User: The target is the colicin D domain-containing protein from Mycobacterium persicum.

Target sequence: MERKYYHAKDFGVTDSRGRAGFDAFDRAVKQVVNDPATMHIQGTYRGQPAIIDYNPKSGLCVIQTPDGRFISGWRLNYEQAAYVLNEGKLGGD

Starting binder: MTAEELLAYAQSIALLALLLPPDDDDEDDDDDDDDAAGGGHSSLMTIIIIIIRIIDAYAPGMSPAQVRMIYENLRPVFRYVRRKRRARRALQ

The predicted pose of the binder on its target:
Amino acid sequence: MERKYYHAKDFGVTDSRGRAGFDAFDRAVKQVVNDPATMHIQGTYRGQPAIIDYNPKSGLCVIQTPDGRFISGWRLNYEQAAYVLNEGKLGGD
Amino acid sequence: MTAEELLAYAQSIALLALLLPPDDDDEDDDDDDDDAAGGGHSSLMTIIIIIIRIIDAYAPGMSPAQVRMIYENLRPVFRYVRRKRRARRALQ
């Protein structure tokens, strides 16, 4: 969460960097992952197996390891969304 | 327009990509962002982007489950079209 906090604004988290902000970001990420509209795509991130949790209604995306560890997340642009939907890939390869 | 009609419309648009000439950009998607992949200007990618924009126009009137259903049914179509276009290019 801390290394990827620069993405927190995409999830609606505007708190300063700190414990409250990290907790809010973690909560927002979990909300996206658990949203009924979110697709759970088994694909790749930077050439490695990953679960891509893409919400096509909000545009938000969460990347996690196959065993459920958070890697990153942000709001996809249309090209990124098309790449996920077409290839199941983000971050190259 | 119902969610089912929108899906059928989007599928028809995706299948039109089979009529487009083959191009090299179907293979050459690059990252141009921090933790993200960048897409090129491939004909198929452009059509998929158009489909997403169309669905976004109708999404406010649809439930989350309807939006997810549309995209889950579109993904096999995108995969099929990509495979056919890739095979066509390989036969040059």
């Amino acid at each position: 969460m801390e290394r990827k906090y620069y993405h927190a604004k995409d999830f609606g988290v505007t708190d300063s960097r700190g414990r409250a902000g990290f907790d809010a970001f973690d909560r927002a990420v979990k909300q996206v992952v658990n949203d009924p509209a979110t697709m759970h795509i088994q694909g790749t991130y930077r050439g490695q197996p990953a679960i891509i949790d893409y919400n096509p209604k909000s545009g938000l995306c969460v990347i996690q390891t196959p065993d459920g560890r958070f890697i990153s997340g942000w709001r996809l642009n249309y090209e990124q969304a098309a790449y996920v939907l077409n290839e199941g890939k983000l971050g190259g390869d | 327009m119902t969610a089912e009609e929108l899906l059928a419309y989007a599928q028809s648009i995706a299948l039109l990509a089979l009529l487009l000439p083959p191009d090299d950009d179907d293979e050459d998607d690059d990252d141009d962002d921090d933790d993200a992949a960048g897409g090129g200007h491939s004909s198929l990618m452009t059509i998929i982007i158009i489909i997403i924009r169309i669905i976004d126009a109708y999404a406010p009137g649809m439930s989350p489950a309807q939006v997810r259903m549309i995209y889950e049914n579109l993904r096999p179509v995108f995969r099929y079209v990509r495979r056919k276009r890739r095979a066509r290019r390989a036969l040059q």

All structures and outcomes here are computed predictions, not measurements.

What does the binder mutation R82M do?

Advisor: R82M is predicted to be neutral, so the starting design remains the incumbent. In helix 3, R82 hydrogen-bonds to target N86 and forms a salt bridge with E87, whereas methionine only grazes them. These polar links appear dispensable.

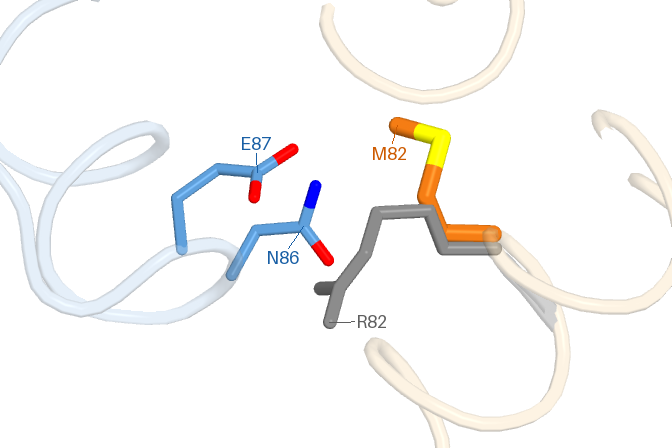
R82M beside target N86 and E87, with the old side chain gray, the new one orange and target residues blue. These views use one predicted model apiece and draw its polar contacts as dashes; the text follows the consensus of the predictions, so the two can differ.

User: What about F78Y+R82K?

Advisor: F78Y+R82K ranks lower. In helix 3, either ring rests on target L85. Lysine keeps the bridge to target E87 but loses N86, and the binder's loop contacts shift. Since R82M is tolerated, the added hydroxyl may be responsible, though it is not tested alone.

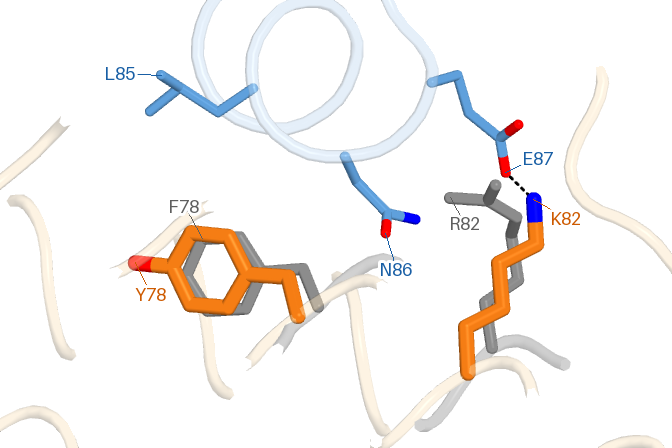
F78Y+R82K with target L85, N86 and E87.

User: And L44F+M45R+A59H, in helix 2?

Advisor: L44F+M45R+A59H brings a large predicted loss, with no reliable docking. M45 normally lies against target A82 and Y83, where a charge may fit poorly, but the mutations' effects cannot be separated.

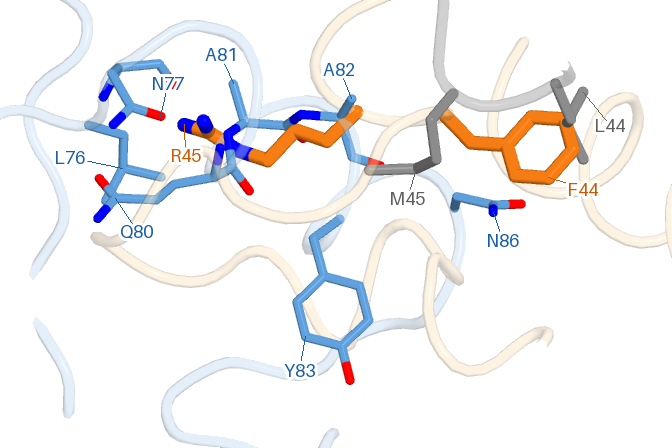
L44F and M45R overlaid on the earlier pose, near target A82, Y83 and N86.

User: How does V67E fare?

Advisor: V67E ranks far lower. The helix 3 valine sits against target P56 and K57, and the mutant cannot be placed confidently. Despite the nearby lysine, this spot probably needs nonpolar packing more than an opposite charge.

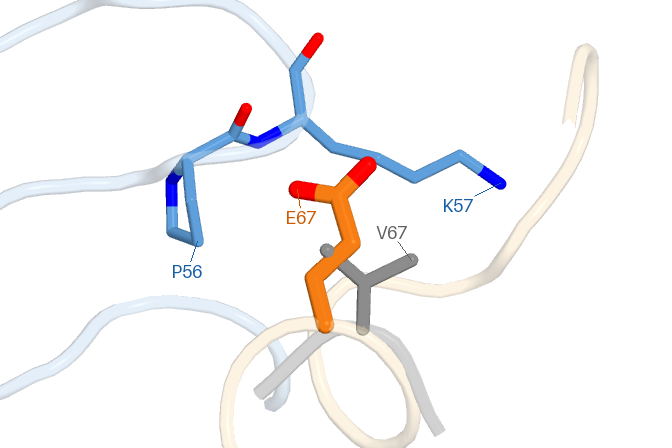
V67E overlaid on the earlier pose, beside target P56 and K57.

User: What happens with M45Y?

Advisor: M45Y is predicted to be deleterious. Tyrosine retains contact with target A82 and Y83 and adds hydrogen bonds to N86 and E87, while binder R68 loses its packing against target M39. The local contacts don't explain the loss.

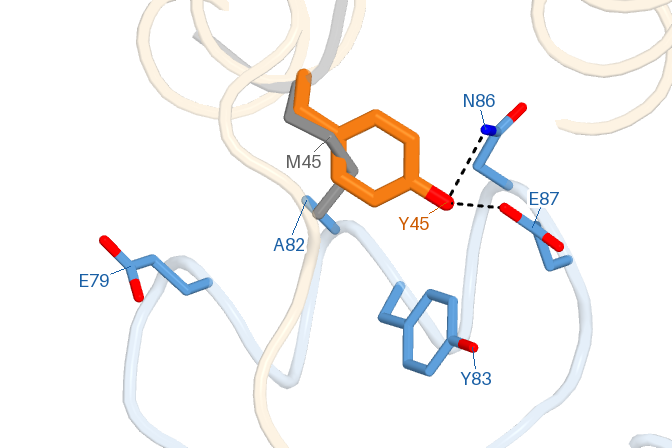
M45Y among target A82, Y83, N86 and E87.

User: And D30G+A36G?

Advisor: D30G+A36G ranks higher and becomes the incumbent. Both positions lie in the binder's acidic loop and make little contact before or after. Binder H41 now meets target E79, while binder D35 loses hydrogen bonds to target Y6 and H7. Added flexibility or reduced charge may let the loop settle better.

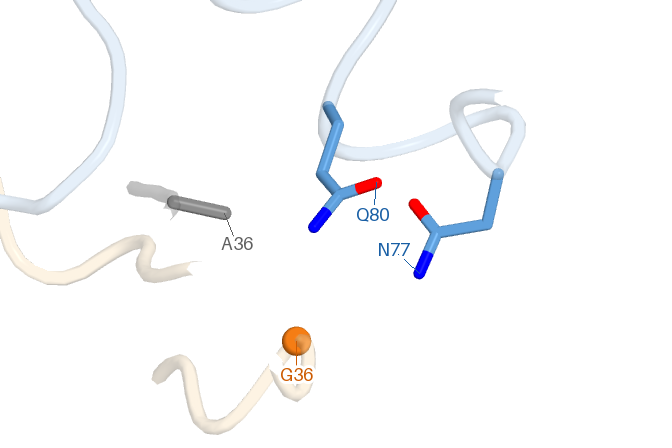
A36G near target N77 and Q80, with the old binder overlaid on the new pose.

User: What does D28N+A59F do?

Advisor: D28N+A59F is predicted to be strongly deleterious, leaving no dependable pose. Loop residue D28 sits near the like charge of target E87, so neutralizing it looks harmless. A59 in helix 2 only brushes target K57 and may lack room for a ring, but neither mutation is isolated.

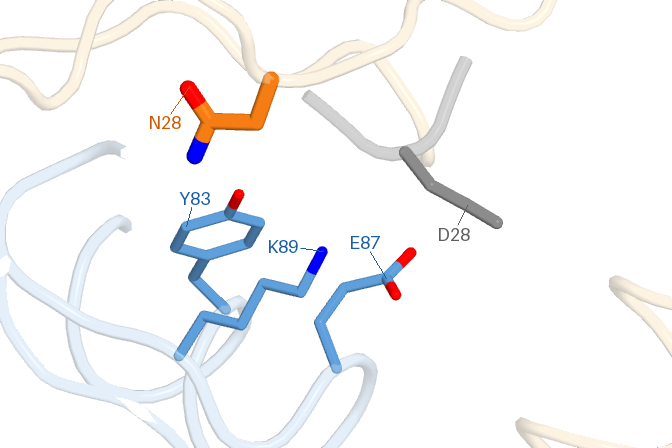
D28N overlaid on the earlier pose, near target Y83, E87 and K89.

User: How about D35A+L44F+I52V?

Advisor: D35A+L44F+I52V gives a predicted loss. Binder position 35 now has no stable contact as either residue, and position 44 just skims target N86. In helix 2, I52 nestles among target Y78, A81, A82 and L85, whereas valine reaches only Y78. Underfilling this hydrophobic patch is the likely cause, despite new salt bridges from the loop.

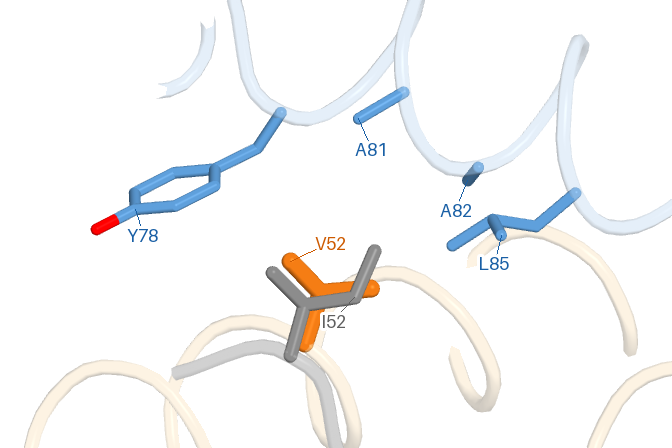
I52V with target Y78, A81, A82 and L85.

User: And D32N+D35A+L44F?

Advisor: D32N+D35A+L44F is predicted to be beneficial and is carried forward. F44 now leans on target N86, N32 makes only glancing contacts, and A35 makes no lasting ones. Added packing or a less acidic loop could account for the gain. It also strengthens the suspicion against I52V in the previous mutant.

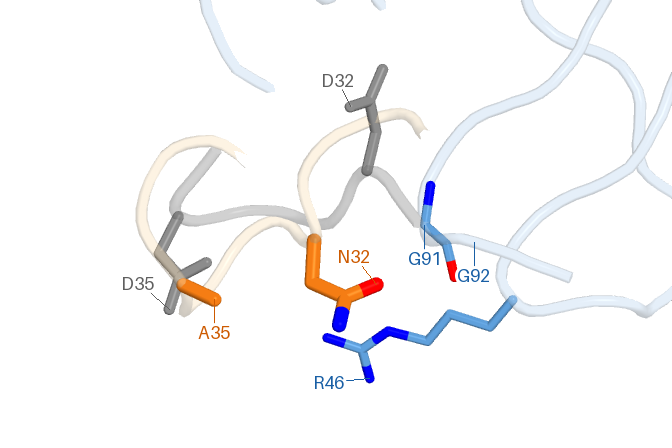
D32N and D35A near target R46, G91 and G92, with the old binder overlaid on the new pose.

User: What about I48T+P64V+R82K?

Advisor: I48T+P64V+R82K ranks lower. Threonine in helix 2 keeps contact with target A82 and N86, adding a hydrogen bond to the latter. Valine in helix 3 touches target P36 as well as A37, and lysine trades target N86 for a salt bridge with E87. These contacts single out no culprit.

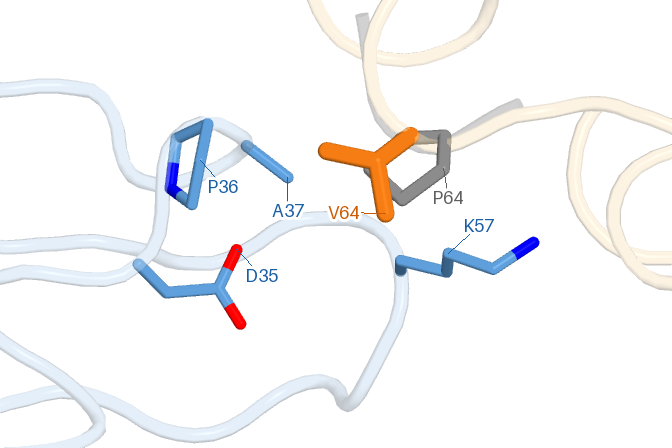
P64V near target P36, A37 and K57.

User: How does M45W+D56W+S63E fare?

Advisor: A large predicted loss follows from M45W+D56W+S63E, and its placement is uncertain. Bulky rings replace both the methionine against target A82 and Y83 and the aspartate that hydrogen-bonds to target Y78. Loop residue S63 hardly meets target K57. Crowding along helix 2 is one possible explanation.

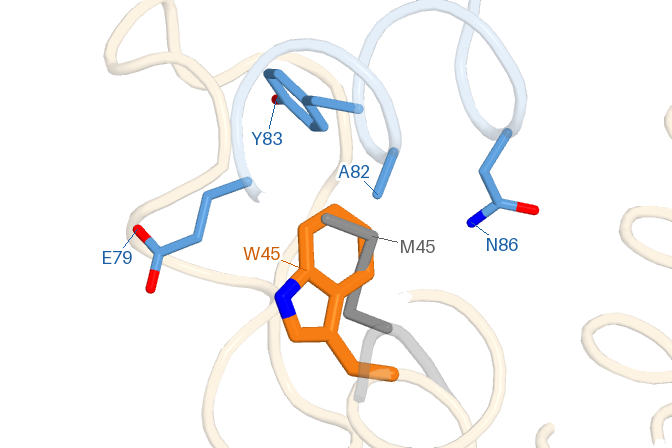
M45W with target E79, A82, Y83 and N86.

User: What does D31K do?

Advisor: D31K yields a predicted gain and joins the incumbent. The loop aspartate hydrogen-bonds to target Q80 and, backbone to backbone, G91, while lysine only grazes G91 and G92. Elsewhere, binder D34 gains a hydrogen bond to target Y45, and binder R82 regains packing against target E87. The benefit may be indirect, through less repulsion within the acidic loop.

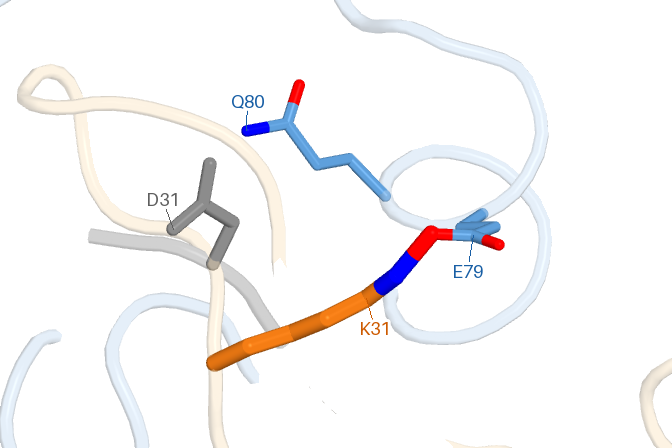
D31K near target E79 and Q80.

User: And I48V?

Advisor: I48V ranks lower. Isoleucine spans target A82 and N86, but valine, a carbon shorter, touches only A82. That reach seems to matter.

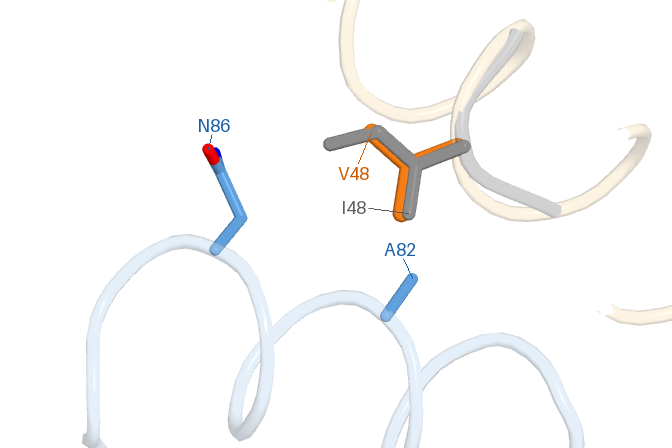
I48V beside target A82 and N86.

User: What happens with D33P+Y71M?

Advisor: D33P+Y71M ranks far lower. In the loop, proline rests on target Y83 but gives up the salt bridge to R46 and the backbone hydrogen bond to Q80, and neighbouring binder residues lose contacts too. In helix 3, methionine keeps target M39 and P56 but misses L85. Either mutation could be costly.

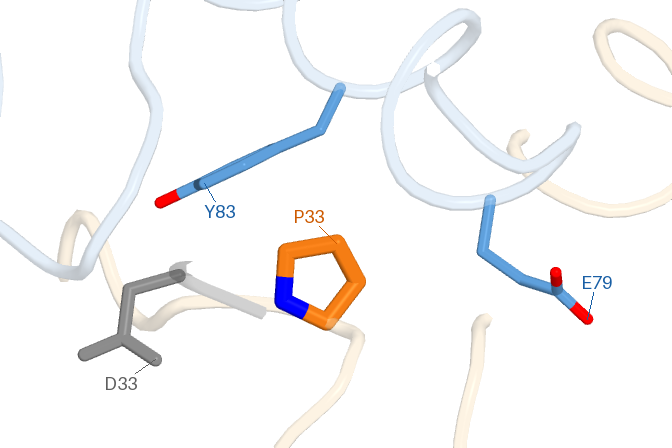
D33P near target E79 and Y83, with the old binder overlaid on the new pose.

User: How about I48V+M62F?

Advisor: I48V+M62F is predicted to be deleterious. Valine again loses target N86, while loop position 62 keeps its backbone hydrogen bond to target K57. I48V may suffice to explain the result.

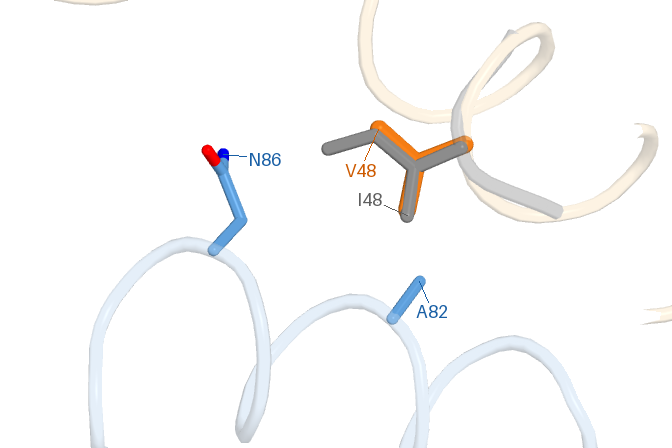
I48V with target A82 and N86.

User: And N32F?

Advisor: N32F ranks about the same, so the incumbent stays. The ring adds target E79 and Y83 to the existing Q80 contact, and the backbone bond to target G91 survives. However, binder H41 loses its hydrogen bond to target E79, perhaps offsetting the extra packing.

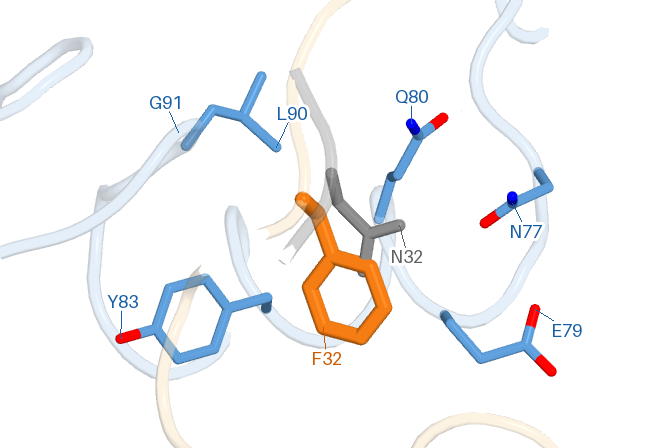
N32F among target E79, Q80, Y83 and G91.

User: Which design is best overall, and what does this target want?

Advisor: The best carries D30G+D31K+D32N+D35A+A36G+L44F and ranks far higher than the start, with a confidently predicted interface.

Final binder: MTAEELLAYAQSIALLALLLPPDDDDEDDGKNDDAGAGGGHSSFMTIIIIIIRIIDAYAPGMSPAQVRMIYENLRPVFRYVRRKRRARRALQ

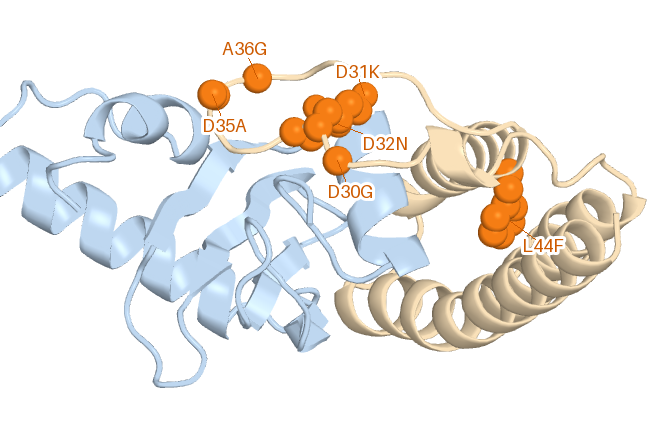
The final complex, with the target pale blue, the binder pale orange and mutated side chains as orange spheres.

The predictions favor a hydrophobic face against the target helix spanning Y78 to E87, supplied by binder F44, M45, I48, I49, I52 and F78. They prefer methionine at 45 and isoleucine at 48 and probably 52. Alongside, nonpolar V67 and aromatic Y71 in the binder cover the target surface around P56.

The favored loop is less acidic and richer in glycine, yet keeps D33 and D34, which pair with target R46 and, for D34, K4. Binder positions 32 and 82 tolerate some variation.

The predictions argue against a negative charge at binder position 67, shortening the central isoleucines and placing large rings at 45. Proline at 33 and bulk at 56 or 59 are suspect, though seen only in combinations. Extra contacts alone do not ensure a predicted gain.